Designing a minibinder against a halobacterial DUF4397 protein

A protein surface crowded with charged and polar side chains is already well served by water, and a binder must repay the cost of displacing it. The site considered here, on a DUF4397 domain-containing protein from Halobacteria, poses this problem. It consists mostly of loops and a helical stretch, where acidic and basic groups mingle with a few nonpolar ones.

The target sequence is: MIRNTSTSRRTVLSSIVTGAAVAVSGCMSGSSETNQSEADETKDEDNGIFDAVFVEEMDLVLELTEESSIDHVNVIAPDGELFAERTIPTGVRRETIQIGTSYTPGDYEIIAVEDEEEQATQSLTIEPDVDITDLRLARNHPEEMVEGASDIDIRTETIIRLENDGTGPDEIVGLSFSGDIPRPTPSNFSESGIYDTESDLNRHTDSVVLLPDDEILIYSQLMPFSASGDNVSCSPNTVEGEFEVNLESAVREDPTSASYMISYTGKDLNECEIEVESKT

The starting design, a 67-residue minibinder, is: SKRYEIVLDSLDAIESLKVELQDNGIFLKTGIRYEEEKDENGDIRYRVYFKAEDGVDIEKILEKFRQ

This is the structural model for those sequences.
């Protein structure tokens, strides 16, 4: 008979014990504890049970050594709660756990269990790291717009390249523009403001998933550049300014942003040359 | 959702309509689409259509562009 209730609670408590125990003597005895508490990094004990622990696309992947006889894995989220629990069938050396885009970014603990006893703990940081690596005005690069883009789409929209150099997937749910542009995003705008090549027929998607080590193009459904706008003016003498692009994530609390130098030269916005240069 | 249609005389008018809808926070399910056609005098005009959640504000916006 398996004592699964006790195992589940002990797993949670084990993460506490691993962190706290106390190390009874404050934890573990004064001198040892003091040295260990000075260590800035939380390094797990690798007892030769895990060959690899990593994220692939939207899955946490666990690869076990040939010597492994573990029968259970518990995954602890950064807040100390149980994220996932898996029974490892005999002979299985590779297990996957779906994480999607609803996870909390941070440090995860992967705890290998055999017969209700913890055998190893592996630590892994899972978090996105998304950057805006390029922004182009569609009016300056009409051949780079989606197939079937209208003249209005090309006149007014932007093409944005994103990279995720993080260890976890991301989900972009919002886009906004601010600064010296004809049409900054209204503060009461409540849609995503984006689309991609998979959603180009609708010119809208609620979100875009960006996998680890991947890059994509997104397009602004929003129209930061239009012939009608009071925020900037074109003139025969070049007028220079600055604007910011912000991306909201469903996974991260902090937005991704980039700033650009922009110049306007021409009679009016209808006949204006508009050029963009990265500040970074 | 409801389909809306309007005839406009220029691409600039279509752009202004799309801007007005965006400024009022109106979500367009398939964006703004249009087809070029000619009137009885041979002048270019545009048959413009889009889909959005039904709303009294949308018809009021369209009336601005019909005049």
């Amino acid at each position: 008979m398996i004592r699964n209730t006790s195992t589940s609670r002990r797993t949670v408590l084990s993460s506490i014990v691993t962190g706290a125990a106390v190390a009874v003597s404050g934890c573990m005895s004064g001198s040892s504890e003091t040295n260990q508490s000075e260590a800035d990094e939380t390094k797990d004990e690798d007892n030769g049970i895990f060959d690899a622990v990593f994220v692939e696309e939207m899955d946490l992947v666990l690869e076990l050594t040939e010597e492994s006889s573990i029968d259970h894995v518990n995954v602890i989220a950064p807040d100390g709660e149980l994220f996932a629990e898996r029974t490892i069938p005999t002979g299985v050396r590779r297990e996957t756990i779906q994480i999607g885009t609803s996870y909390t970014p941070g440090d995860y603990e992967i705890i290998a269990v055999e017969d209700e006893e913890e055998q190893a703990t592996q630590s892994l940081t899972i978090e996105p790291d998304v950057d805006i690596t390029d922004l182009r005005l569609a009016r300056n690069h009409p051949e780079e717009m989606v197939e079937g883009a209208s003249d209005i789409d090309i006149r007014t929209e932007t093409i944005i390249r994103l990279e995720n150099d993080g260890t976890g997937p991301d989900e972009i749910v919002g886009l906004s523009f601010s600064g010296d542009i004809p049409r900054p995003t209204p503060s009461n705008f409540s849609e995503s403001g984006i689309y991609d090549t998979e959603s180009d027929l609708n010119r809208h998607t609620d979100s875009v998933v960006l996998l680890p080590d991947d890059e994509i193009l997104i397009y602004s459904q929003l129209m930061p550049f239009s012939a009608s706008g009071d925020n900037v003016s074109c003139s025969p003498n070049t007028v220079e300014g600055e604007f910011e692009v912000n991306l909201e994530s469903a996974v991260r609390e902090d937005p991704t942003s980039a700033s650009y130098m922009i110049s306007y030269t021409g009679k009016d916005l209808n006949e204006c040359e508009i050029e963009v240069e990265s500040k970074t | 959702s409801k389909r809306y249609e309007i005839v406009l005389d220029s691409l600039d008018a279509i752009e202004s309509l799309k801007v007005e809808l965006q400024d009022n926070g109106i979500f367009l399910k398939t964006g703004i689409r249009y087809e070029e056609e000619k009137d009885e005098n041979g002048d270019i005009r545009y048959r413009v259509y889009f889909k959005a959640e039904d709303g009294v504000d949308i018809e009021k916006i369209l009336e601005k562009f019909r005049q």

All structures and binding effects described here are model predictions, and experiments might show otherwise. At the start, the binder's first helix lies against target residues including I152, R155, R183 and M223. The binder loop that follows reaches target E191 and H204, and the second strand meets target D151.

The first mutant carries I14F: a far worse binder, by prediction. In the starting helix, I14 rests against target I152, whereas with phenylalanine the binder cannot be placed reliably. Both side chains are nonpolar, so the size or shape of the ring is the likely difficulty.

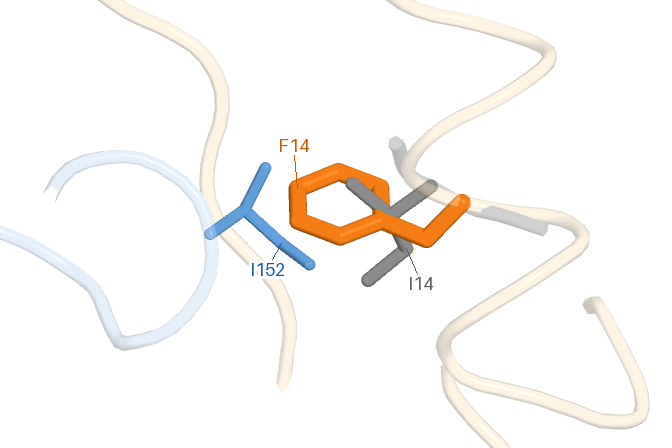
The I14F swap beside target I152, with the old side chain in gray, the new one in orange and the target residue in blue. The close-ups each come from a single predicted structure, whose polar contacts are dashed; the description keeps to bonds found in a majority of the models.

The binder is next altered by I14K, E15Q and T30I, and its predicted grip loosens greatly. Binder E15 normally forms a salt bridge with target R155, while T30, in the loop, only grazes target L201, N202 and R203. The mutant has no dependable bound arrangement. Putting a charge beside target I152 and removing one beside R155 could each be costly, but the effects cannot be separated.

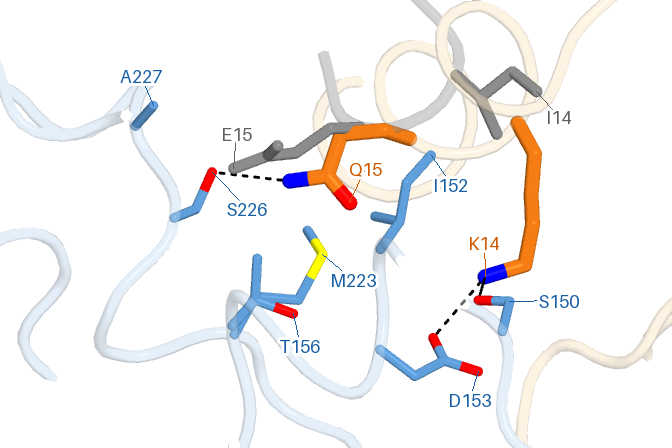
E15Q and I14K, with target residues including I152, T156 and S226.

Computed binding by the mutant with I14R, E15N and Y34W falls far behind that of the best design so far, still the starting sequence. The same two helix positions change, along with a strand tyrosine that hydrogen-bonds to the backbone of target D151. No convincing complex emerges to show which swap matters most.

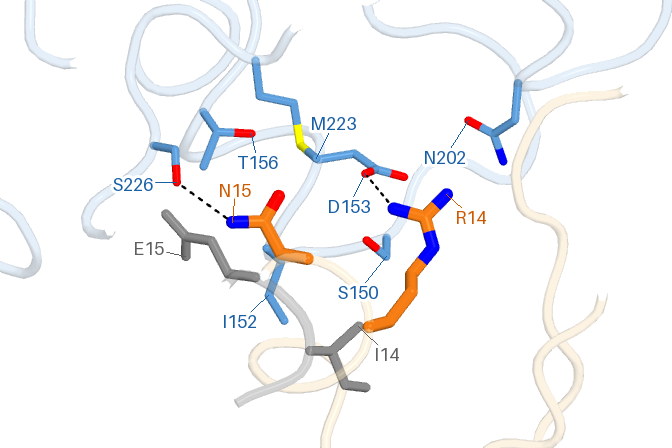
E15N and I14R near target I152, D153, T156 and M223.

The mutant combining I14Y, D23E and F27Y, modelled with the target, appears to be a much weaker binder. Originally, helix residue D23 pairs with target R183, and loop residue F27 lies against target E191 and H204. The new contacts are uncertain. Given I14F, another ring at position 14 may be enough to explain the result.

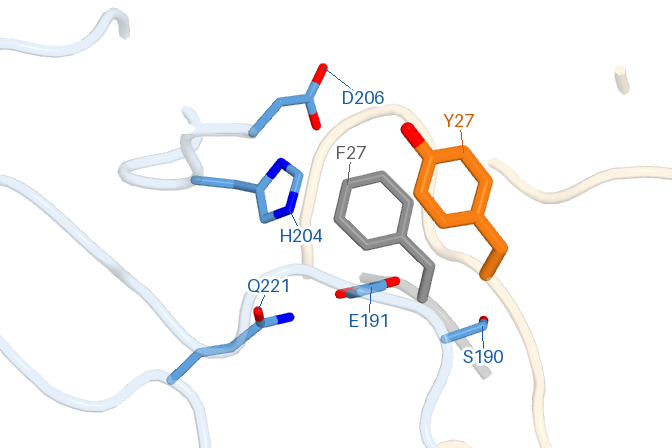
F27Y among target E191, H204 and Q221.

E15K alone gives a far worse predicted binder. Besides pairing with target R155, E15 touches I152, T156 and S226 and hydrogen-bonds to the backbone of A227. Lysine would bring a positive charge toward the arginine and cannot accept that hydrogen bond, which may be why the mutant finds no settled position.

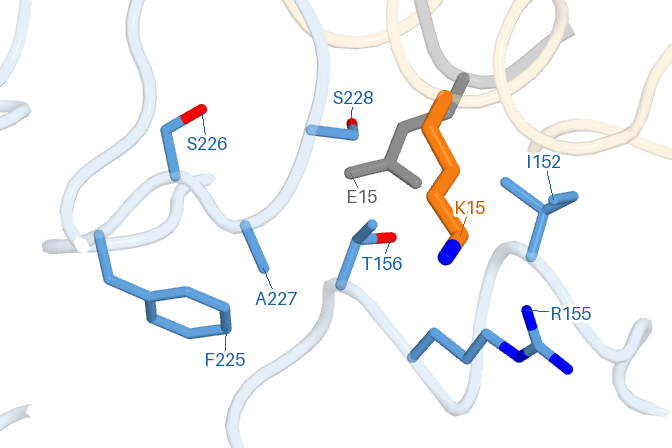
E15K with target R155, T156, S226 and A227.

Altering the binder by D23W loosens its modelled grip. Tryptophan lies against target R183 and P186, but the salt bridge to R183 is gone, and neighbouring binder Q22 loses its packing against target L222 and M223. The added nonpolar surface apparently does not repay these losses.

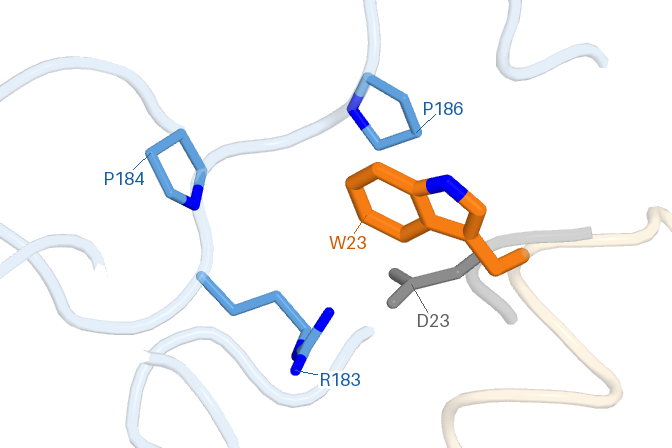
D23W beside target R183, P184 and P186.

Predicted binding by the mutant with K18E, V19G and I26V surpasses that of the best design so far. Helix position 18 gives up salt bridges to target D153 and E157 but stays against M223. V19 had leaned on target R183 and M223, whereas G19 hydrogen-bonds to R183 through its backbone. Loop position 26 makes no lasting contact in either form. Elsewhere, binder L28 gains a backbone hydrogen bond to target Q221, and binder Q22 loses its packing against M223. Removing the valine side chain may let the backbone sit closer, although no swap is tested alone. All three are carried forward.

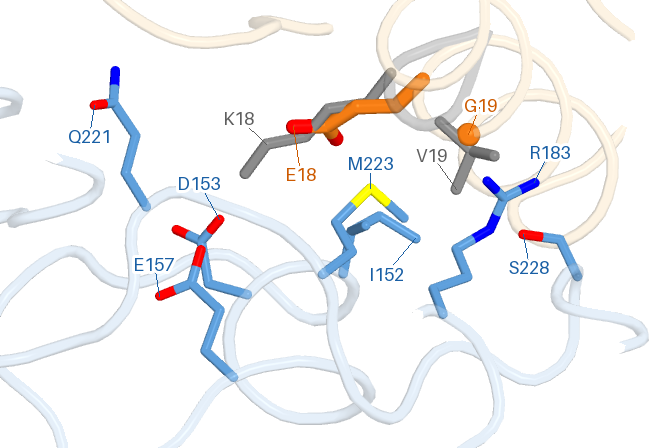
K18E and V19G with target D153, E157, R183 and M223.

On this new background comes E15D: a worse binder in the prediction. Aspartate keeps the hydrogen bonds to target S226 and the A227 backbone and adds one to S228, but loses the R155 salt bridge and the packing against I152 and T156. The charge is unchanged, so the extra reach of glutamate probably matters.

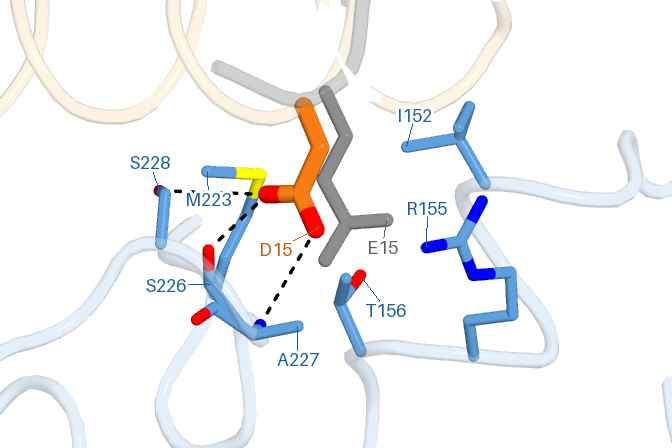
E15D among target R155, S226, A227 and S228.

When the binder is altered by G19E, its expected grip is greatly loosened. G19 offers its backbone to target R183, and although a glutamate might seem a natural partner for that arginine, the mutant yields no trustworthy complex. Valine was accommodated here in the starting design, so glutamate's length or charge is a likelier problem than the mere presence of a side chain.

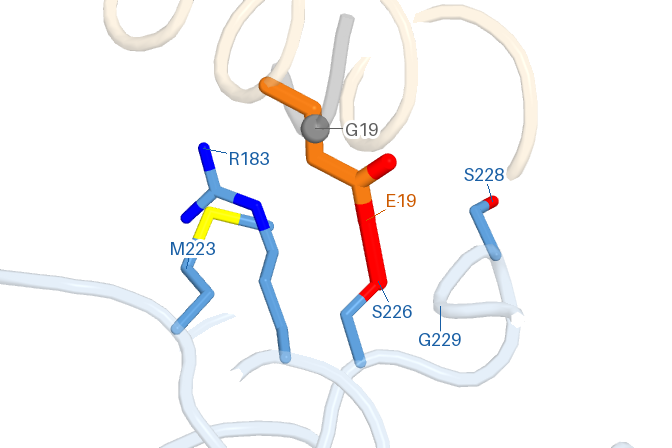
G19E near target R183, M223, S226 and S228.

With E15K, now made in the design carrying E18 and G19, computed binding trails far behind the best design so far. The glutamate that pairs with target R155 and hydrogen-bonds to S226 and A227 is removed, and again the binder's placement is unresolved. Charge reversal here is disfavored in both backgrounds.

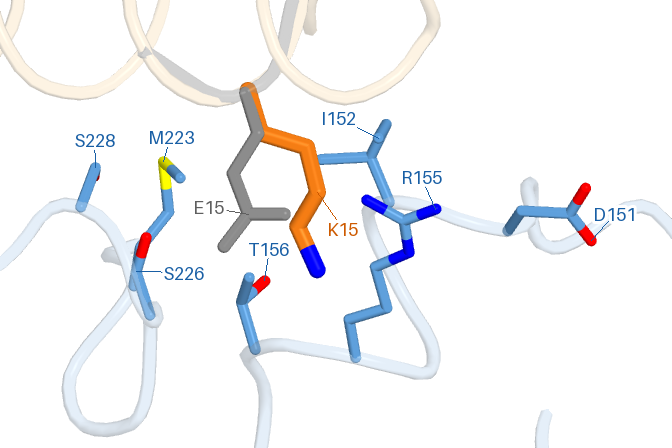
The E15K mutant laid onto the earlier design's pose, near target R155, T156 and S226.

Modelled in complex, the mutant with I14K, E18V and T30Q seems a much weaker binder. K14 rests on target I152, which I14 only brushes in this background. V18 keeps the contact with target M223, and position 30 shifts its glancing contact from target R203 to N202. Binder F27 trades target H204 for F189 and L222, while the hydrogen bonds from binder Q22 to target M223 and from binder L28 to target Q221 disappear. Those losses may explain the decline, but cannot be traced to one swap.

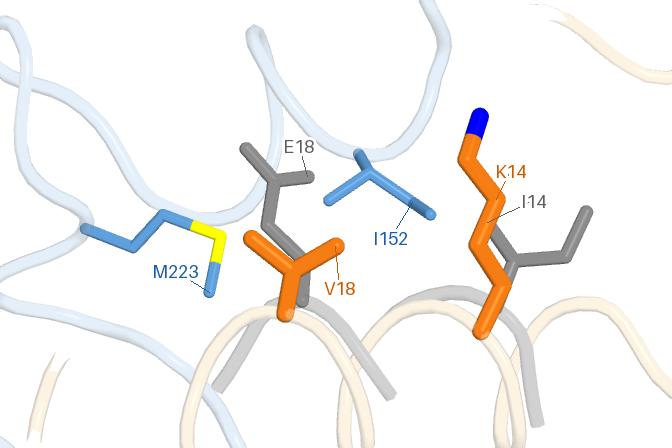
E18V and I14K with target I152 and M223.

E20K, F27Q and Y34W together make a far worse predicted binder. Beforehand, helix residue E20 scarcely reaches target R183, F27 lies against target E191 and H204, and Y34 against target S150. The mutant has no clear binding geometry. Losing one aromatic ring and enlarging another could spoil the fit, and the charge reversal may contribute.

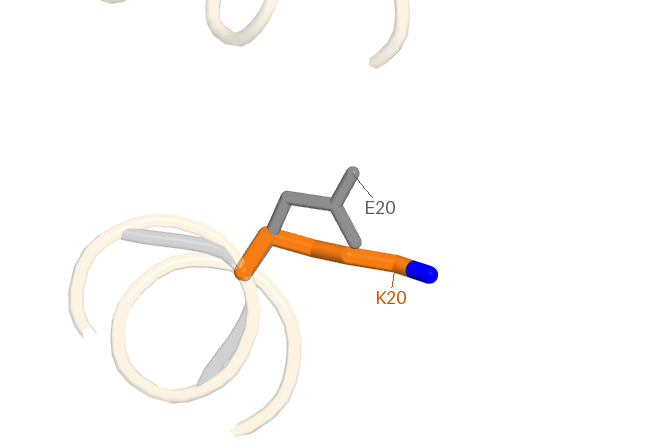
E20K in the mutant laid onto the earlier design's pose, with no target residue close enough to be drawn.

The swap L11M leaves the binder's modelled grip about as it was. Leucine at this helix position contacts target D151, while methionine contacts the adjacent I152, apparently an even trade between nonpolar side chains of similar size. The best design so far keeps leucine.

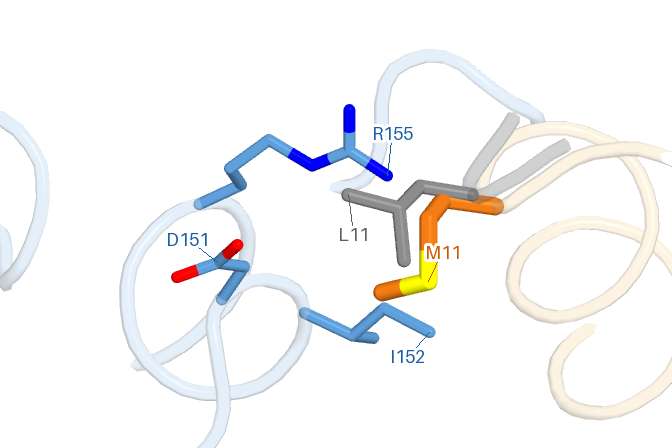
L11M beside target D151, I152 and R155.

Predicted binding by the G31R mutant far surpasses that of the best design so far. The loop glycine has no persistent contact with the target. Arginine extends along target D153, E157, Y195 and N202, forming a salt bridge with E157 and a hydrogen bond with N202. Its long, positively charged side chain appears well suited to this acidic patch, which lost its pairing with the binder when K18 was replaced. Other contacts shift too: binder L11 gains target R155, F27 exchanges target H204 for F189, and Q22 packs against target M223 instead of hydrogen-bonding to it. This swap is carried forward.

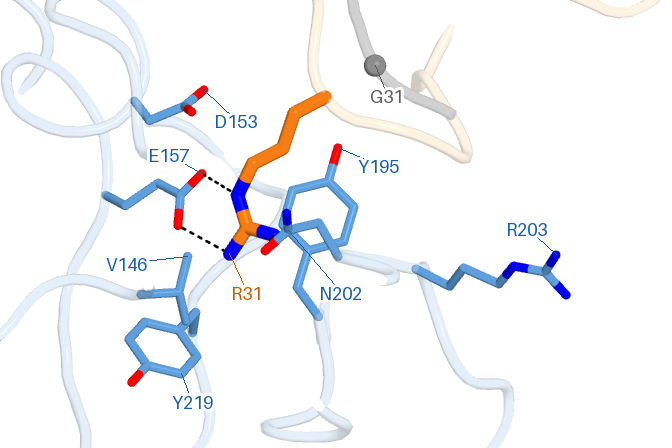
G31R with target D153, E157, Y195 and N202.

The mutant with K29Q, I32V and R33Y, modelled with the target, looks much weaker as a binder. Loop residue K29 had a salt bridge to target E191, plus packing and a backbone-to-backbone hydrogen bond with H204, whereas Q29 merely skims N202, R203 and H204. Shortening I32 removes its contact with target I152. On the strand, R33 had paired with target D153, and Y33 finds no steady partner. Lost charge pairing is a plausible cause, though lost packing may matter as well.

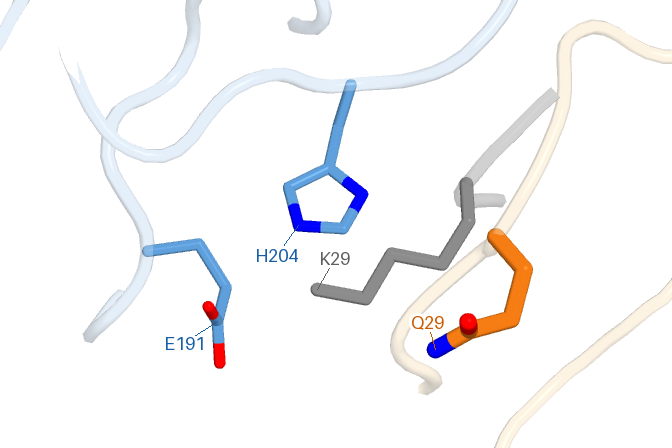
K29Q beside target E191 and H204.

The best design overall carries K18E, V19G, I26V and G31R, and is predicted to bind far better than the starting design. Its sequence is: SKRYEIVLDSLDAIESLEGELQDNGVFLKTRIRYEEEKDENGDIRYRVYFKAEDGVDIEKILEKFRQ

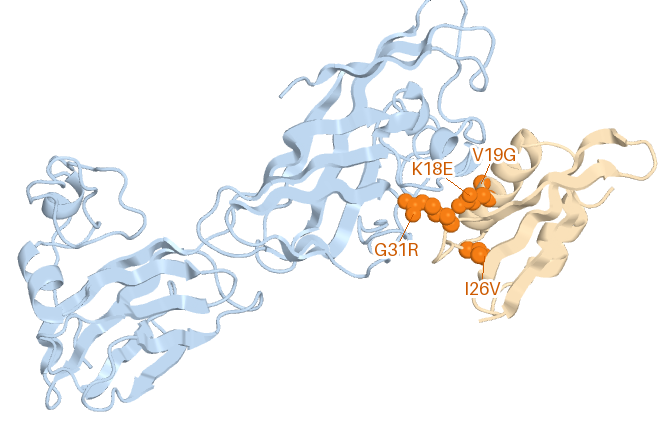
The whole final complex, with the target in pale blue, the binder in pale orange and the side chains that differ from the start as orange spheres.

For this target, the predictions favor charges matched patch by patch. On the binder helix, acidic D12 and E15 meet target R155, and D23 meets target R183. Position 15 seems to need the length of glutamate as well as its charge. In the loop and strand, basic K29, R31 and R33 meet target E191, E157 and D153, respectively, with the clearest evidence for R31.

Around these pairs, the favored design sets nonpolar L11, I14 and I32 and aromatic Y34 against target I152, with methionine tolerated at position 11, and places F27 against target F189, E191 and L222. Binder G19 and L28 supply backbone hydrogen bonds, though E18, G19 and V26 are supported only as a group. The predictions argue against phenylalanine at binder position 14, lysine or aspartate at 15, glutamate at 19 and tryptophan at 23.